Designing a minibinder for a rhodanese domain-containing protein

Target sequence: MSHVLSTGLASPMDASAFFEAQLRFRTDPADLAADLLEKEERIVVIDTRSAQHYRLGHIPGAVSFPHGSMNQATTATLARDKVYVCYCDGIGCNGSTQGAYKLAALGFQVKELIGGLHWWRQDGFAVALGEDAGVLLEGGMTCGY

Starting binder: RREDFKSEEEYLVYLVRPKFIRRMRRRYGSDEDVSDDEAREFIRAGREKRSSDESDEQFAARVFLRLLVAWKRRNQ

Predicted complex (target, then binder):
Amino acid sequence: MSHVLSTGLASPMDASAFFEAQLRFRTDPADLAADLLEKEERIVVIDTRSAQHYRLGHIPGAVSFPHGSMNQATTATLARDKVYVCYCDGIGCNGSTQGAYKLAALGFQVKELIGGLHWWRQDGFAVALGEDAGVLLEGGMTCGY
Amino acid sequence: RREDFKSEEEYLVYLVRPKFIRRMRRRYGSDEDVSDDEAREFIRAGREKRSSDESDEQFAARVFLRLLVAWKRRNQ
């Protein structure tokens, strides 16, 4: 008995649709960092963790928006023509999935950052500290405290 | 390992090139590389804006990003 095959297989058509959706729903740290460095105005990075975790270290430019705080009222001022890239700590944290789901249910365009803050750090990209969002600079440093 | 290199620039090339190669393999399934000359060109350009607080790893990461952006523009 194959352990890999014990859960069955999707048809090639269903598998194609599922994996194609992964490409649309997600992005990765290097692509996001490239867009932030180029100051891509259509992208808004959302830190879906607690405000305390945000202060201890976040992706430069990220907006602190805990997923537990997301509702129609708290999202009322968000622009509808942006794409909101949600992240959490990484694989052990589904807060970005929760945040992306909530924002999408409210009609916002979303993606999820694969690997979250963990893989952002592993790729060597700068991290901002404190309450100031900061910006990913040409020099690699952020303005966050 | 810095002391294993004749110059800072040589060390920075050592840090930058693997990031680019790994990205090409992982994201694009390609063995495409960046030459030492191109890596040095981007390292030199990046130094003009380098802060004293930026570690060699942080600097290498953003030089890598510039190489990636340039490569994407060439391959659109």

The structures here are computed, not measured, so every effect on binding is a prediction.

1. Q: Binder V69, in helix 3, rests against target A34 and E38, while R22 and D53 have no steady contact. Does R22M/D53G/V69I disrupt association with the target? A: No, predicted association improves, and this design becomes the reference. I69 meets the same partners with a larger hydrophobic side chain, perhaps fitting more snugly. M22 and G53 make no steady contact, though binder S51 and E54 now reach target G139 and G140. No replacement can be credited alone.

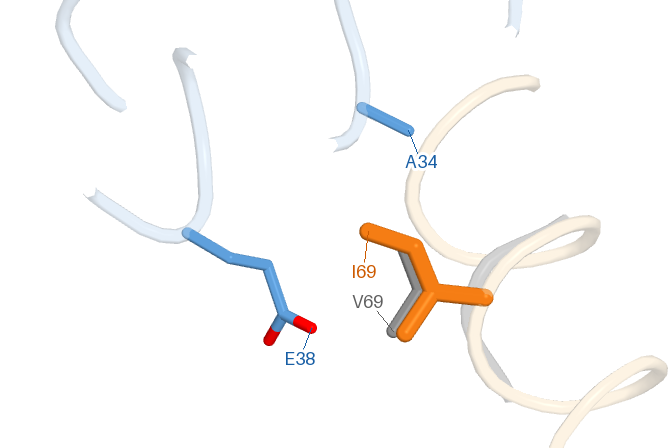
V69I beside target A34 and E38, with the old side chain gray, the new one orange and target residues blue. The close-ups each come from a single predicted structure, whose polar contacts are dashed; the discussion ignores those that don't recur across predictions.

2. Q: In binder helix 1, R23 and R27 form salt bridges with target D28 and D31; in helix 3, A61 touches target G124 and F125. Does R23Y/R27K/A61L leave binding intact? A: Yes, and predicted binding improves, making this the reference. Y23 lies against target A30 and D31, hydrogen-bonding to the latter. K27 keeps the bridges, L61 extends to target L137, and binder R26 gains a bridge to target D123. Fuller nonpolar packing with charge pairing retained may explain the gain.

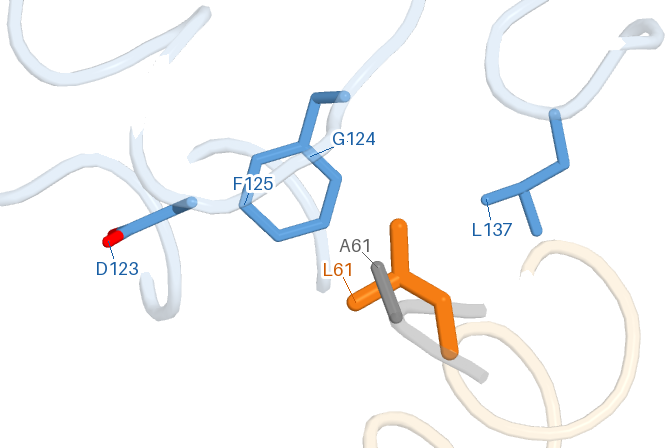
A61L near target G124, F125 and L137.

3. Q: Binder Y23 contacts target A30 and D31, and binder F64 also leans on A30. Does Y23R/F64N help, hurt or do neither? A: It hurts predicted binding badly and is dropped. R23 pairs with target D123, binder R26 loses its bridge there, and N64 finds no steady partner. Removing both aromatic rings probably leaves the target's small, nonpolar A30 poorly covered.

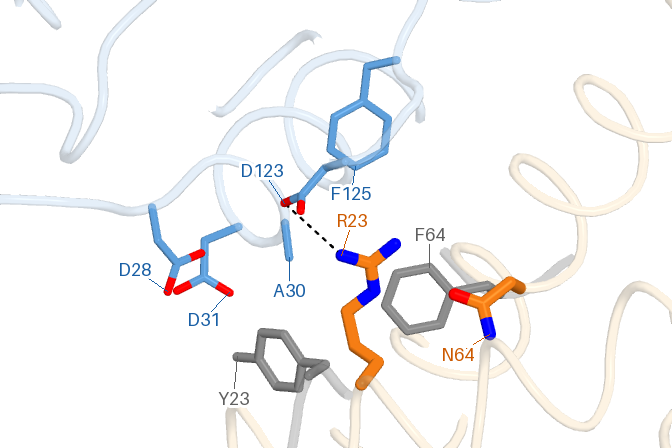
Y23R/F64N near target A30, D31 and D123.

4. Q: Binder P18 has no steady contact, while R66 touches target L37 and bridges to E38. Keep or toss P18A/R66P? A: Toss; predicted binding is far worse. A18 stays off the target, and P66 retains the L37 contact without the bridge. Proline lacks a backbone amide hydrogen and may distort helix 3, which would fit binder F64 losing target A30.

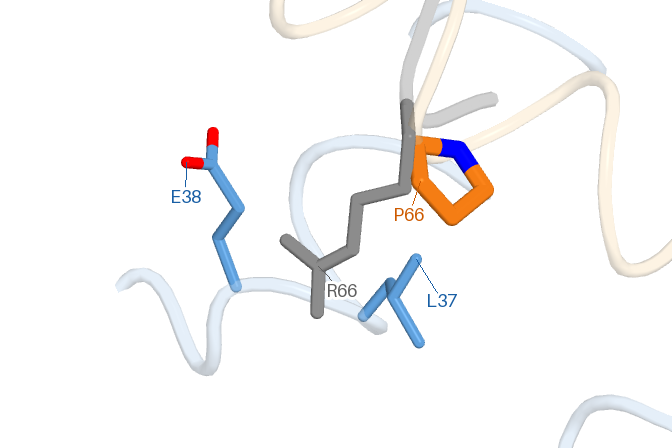
R66P beside target L37 and E38.

5. Q: Binder loop residues G53 and E54 have no steady target contact. Would G53K/E54Q tighten or loosen the grip? A: Tighten it, the prediction says, and this becomes the reference. K53 settles against target E138, Q54 hydrogen-bonds to the backbone of target L137, and binder S51 gains a hydrogen bond to E138. Adding a positive charge and removing a negative one plausibly suits this acidic neighborhood.

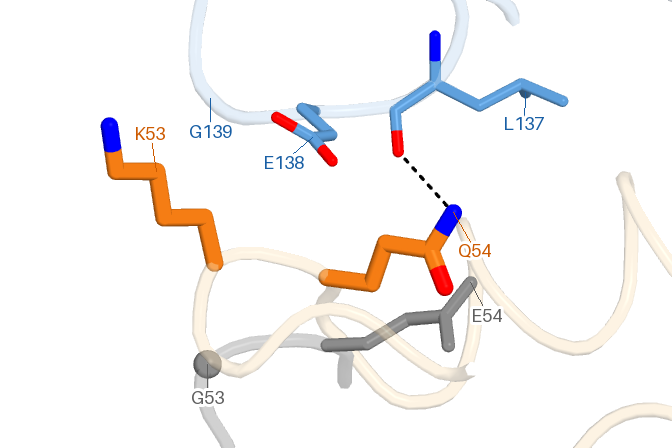
G53K/E54Q near target L137, E138 and G139.

6. Q: Binder Q58 lies along target L137 and E138 and hydrogen-bonds to the G139 backbone; binder L65 nestles among target A30, A33, A34, L37 and F125. Should I expect Q58N/L65I to boost binding? A: No, expect a steep decline, and the reference stays. The complex cannot be modeled reliably, so the new contacts are unknown. Asparagine's shorter reach or isoleucine's branching near the backbone might spoil the fit.

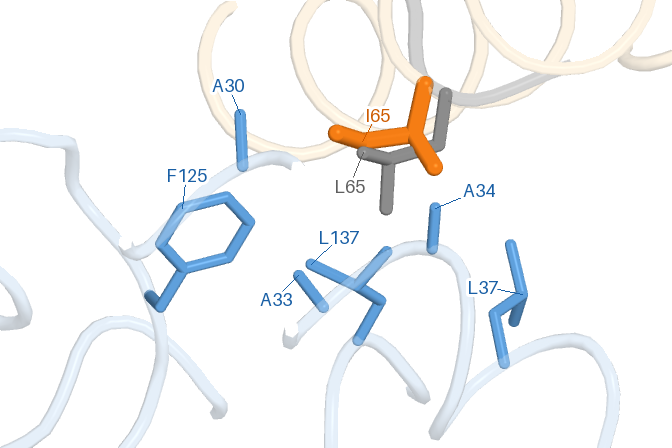
L65I near target A30, A33, A34, L37 and F125.

7. Q: Binder G46, in helix 2, has no steady contact, while loop residue S51 hydrogen-bonds to target E138. Does G46A/S51L disrupt association? A: Yes, predicted association weakens, so the pair is dropped. A46 makes no steady contact, and L51 moves to target G140 and T142. Leucine cannot supply serine's hydrogen bond, and binder Q58 loses its bond to target G139, suggesting a disturbed polar network.

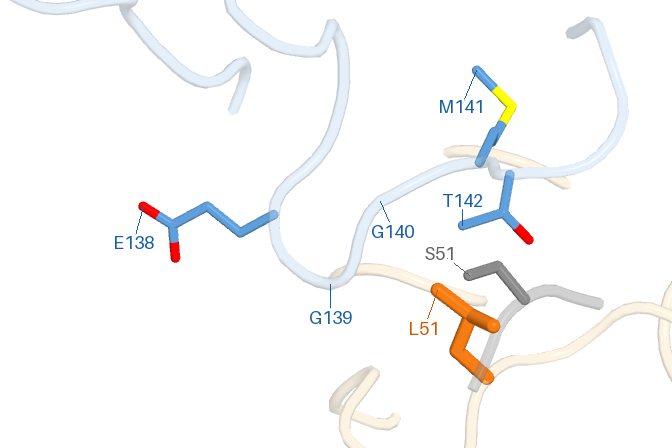
S51L near target E138, G140 and T142.

8. Q: Binder S51 bonds to target E138, and binder I69 sits against target A34 and E38. Does S51Y/I69R leave binding intact? A: No, it impairs predicted binding and is set aside. Y51 only grazes the target's V135 to E138 stretch. R69 bridges to E38 but gives up A34, and binder R73 loses its own E38 bridge. The new salt bridge seems merely to replace an old one, at a cost in packing.

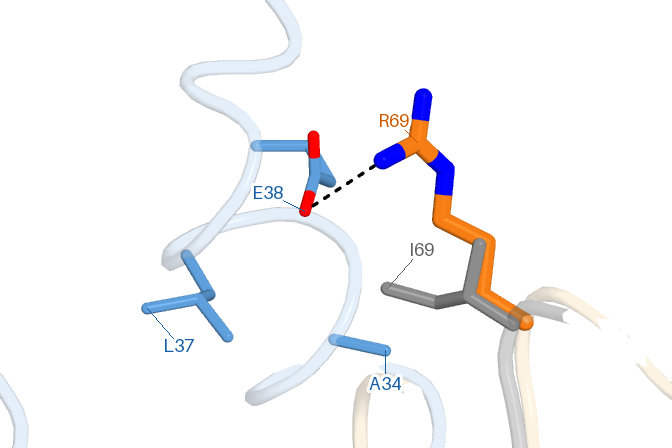
I69R beside target A34, L37 and E38.

9. Q: Binder P18, D37 and S52 all lack steady target contacts. How does P18A/D37A/S52P rate? A: About neutral in the prediction, so the reference stays. The new residues also remain off the target, though binder K19 gains a hydrogen bond to the backbone of target D123. That P18A is tolerated here points to R66P as the likelier problem in trial 4.

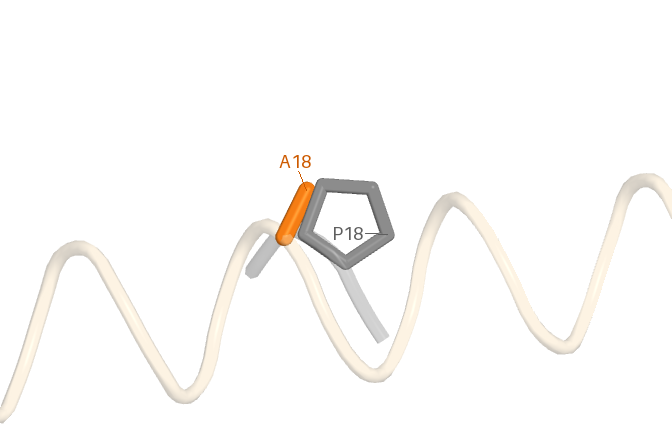
P18A, with no target residue close enough to be drawn.

10. Q: Binder K6 and K49 have no steady contact, while K53 rests on target E138. Keep or toss K6A/K49L/K53G? A: Toss; predicted binding worsens. A6 stays clear, L49 brushes target M141, and G53 only skims target G139. Binder S51 and Q58 switch hydrogen-bond partners, and Q54 loses its bond to target L137. Removing these lysines may reduce attraction to the acidic target and unsettle the loop.

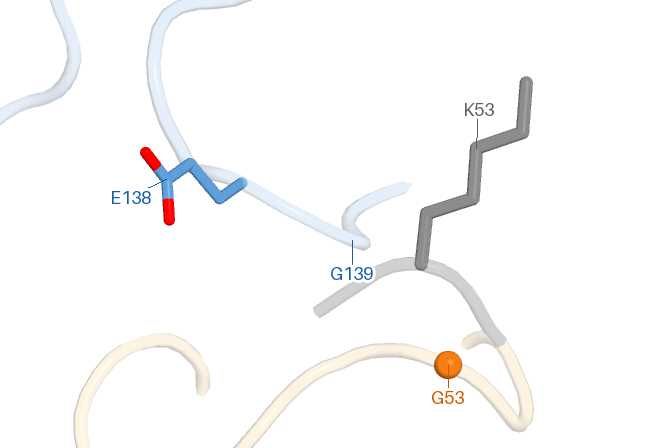
K53G near target E138 and G139.

11. Q: Binder K27 bridges to target D28 and D31, K53 meets target E138, and L61 covers target G124, F125 and L137. Would K27N/K53S/L61I tighten or loosen the grip? A: Loosen it greatly, by prediction, so it is discarded. No trustworthy arrangement of the complex emerges. Lost positive charge and a reshaped hydrophobic side chain are possible causes, but they cannot be separated.

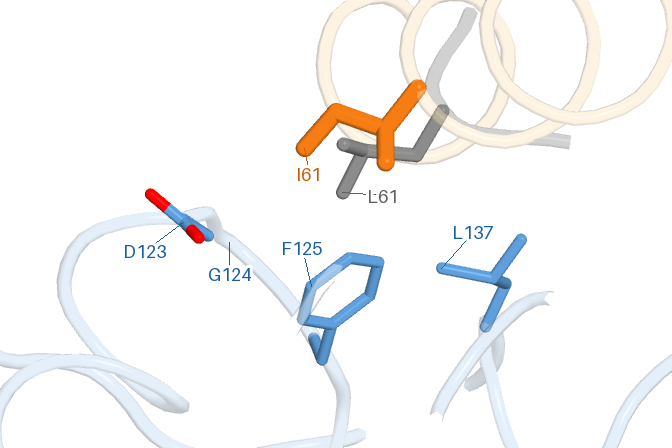
L61I near target G124, F125 and L137.

12. Q: Binder Y23 contacts target A30 and D31, R26 bridges to target D123, and Q54 bonds to the target's L137 backbone. Should I expect Y23K/R26Q/Q54K to boost binding? A: No, expect a large decline; the reference stands. The binder shifts position, with K23 touching A30 and taking over D123, Q26 losing steady contact, and K54 meeting target E138. Binder S51 and Q58 lose hydrogen bonds. Charge pairing apparently cannot make up for the displaced contacts.

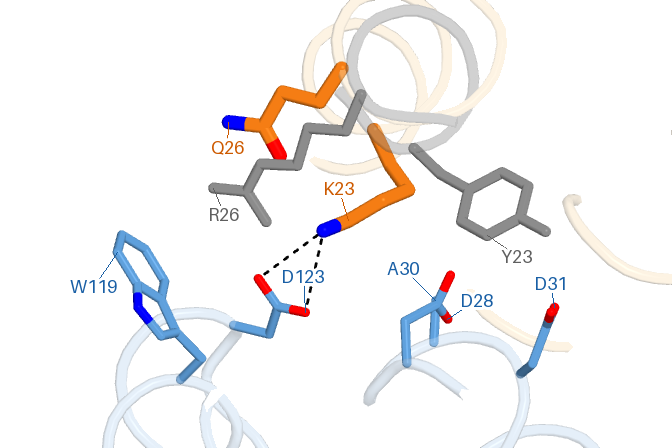
Y23K/R26Q near target A30, D31 and D123.

13. Q: Binder Y23 touches target A30 and D31, K27 pairs with target D28 and D31, and I69 meets target A34 and E38. Does Y23R/K27R/I69V disrupt association? A: Yes, severely in the prediction, and these returns to the starting residues are dropped. R23 bridges to D28 and D31 but leaves A30, R27 holds only D28, and V69 loses A34. Binder R26 also releases target D123. Thinner packing over the target's alanines is a plausible cause.

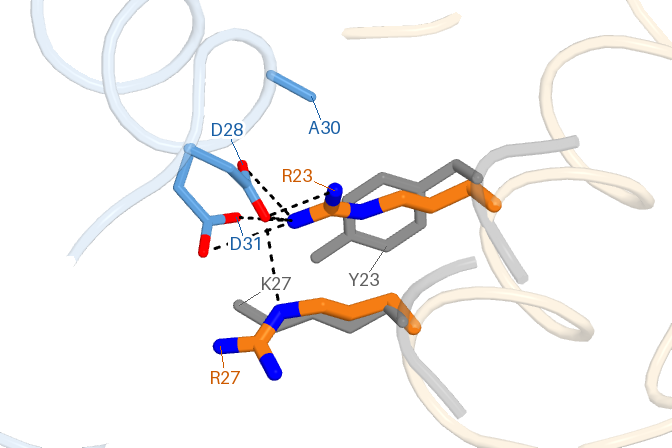
Y23R/K27R near target D28, A30 and D31.

14. Q: Binder S51 hydrogen-bonds to target E138, and binder F64 rests on target A30. Does S51Y/F64W leave binding intact? A: No, predicted binding suffers, and the reference is retained. Y51 lies against target G139, W64 hardly reaches A30, and binder Q54 and Q58 lose their hold on target L137. Both positions may have little use for extra bulk.

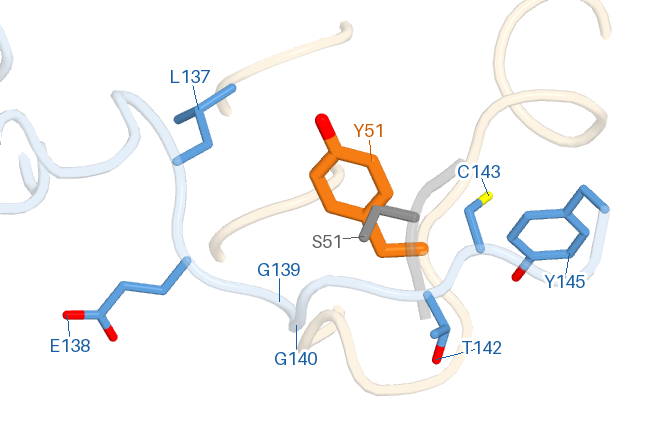
S51Y near target L137, E138 and G139.

15. Q: Binder Y23 contacts target A30 and D31, while S51 and Q54 bond to target E138 and L137, respectively. Does Y23N/S51R/Q54Y help, hurt or do neither? A: It hurts predicted binding greatly and is rejected. N23 just brushes A30, R51 has no steady partner, and Y54 only grazes L137. All these positions lose their hydrogen bonds, which probably weakens separate parts of the interface at once.

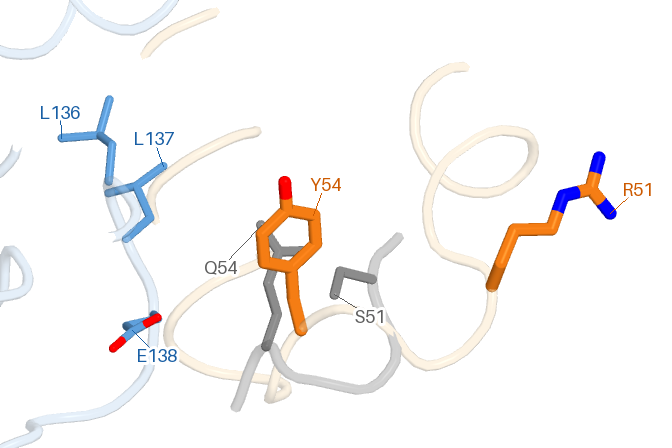
S51R/Q54Y near target L136, L137 and E138.

16. Q: Binder S51 and K53 contact target E138, and binder Q58 spans target L137 to G139. Keep or toss S51Q/K53H/Q58N? A: Toss; predicted binding declines. Q51 skims G139, H53 moves onto it, and N58 bonds to E138 without reaching L137 or G139. Binder Q54 also loses its backbone bond. Polarity alone seems insufficient without the right reach. Since this design tolerates N58 better than trial 6 does, L65I probably contributes to that larger loss.

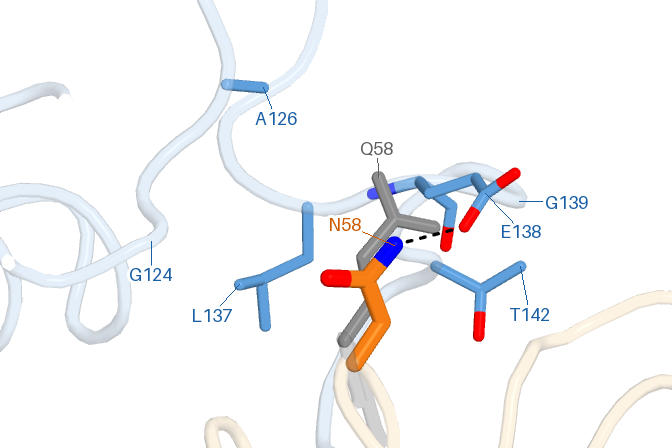
Q58N near target L137, E138 and G139.

The best design comes from trial 5. It carries R22M/R23Y/R27K/D53K/E54Q/A61L/V69I relative to the start, and has a confidently modeled interface and far better predicted binding.

Final binder: RREDFKSEEEYLVYLVRPKFIMYMRRKYGSDEDVSDDEAREFIRAGREKRSSKQSDEQFALRVFLRLLIAWKRRNQ

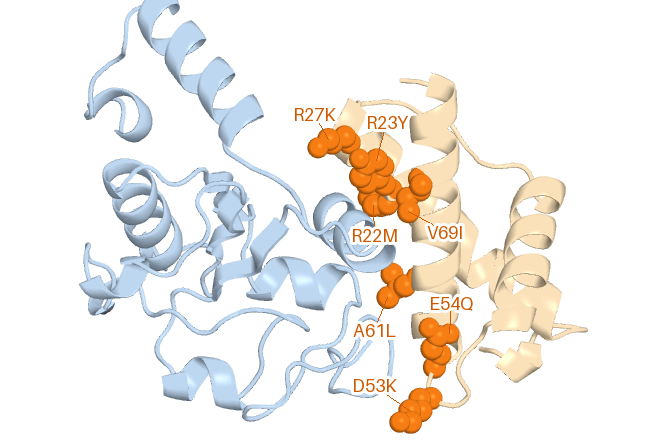
The final complex, with the target pale blue, the binder pale orange and side chains that differ from the start as orange spheres.

The predictions favor a hydrophobic center with positive charges around it, though grouped replacements leave individual contributions uncertain. On binder helix 3, L61, F64, L65 and I69 cover target A30, A33, A34, L37, F125 and L137, helped by R62. Binder Y23 adds a ring against target A30 and a hydrogen bond to D31. Basic side chains meet the target's acids: binder K27 pairs with D28 and D31, K72 with D31, R26 with D123, and R66 and R73 with E38. Along the target's L137 to G139 loop, the favored binder residues are a small hydrogen-bonding serine at 51, lysine at 53 and glutamines at 54 and 58.

The predictions argue against designs that lose Y23, enlarge S51, swap leucine for isoleucine at 61 or 65, put proline at 66, or trade nonpolar packing for another salt bridge.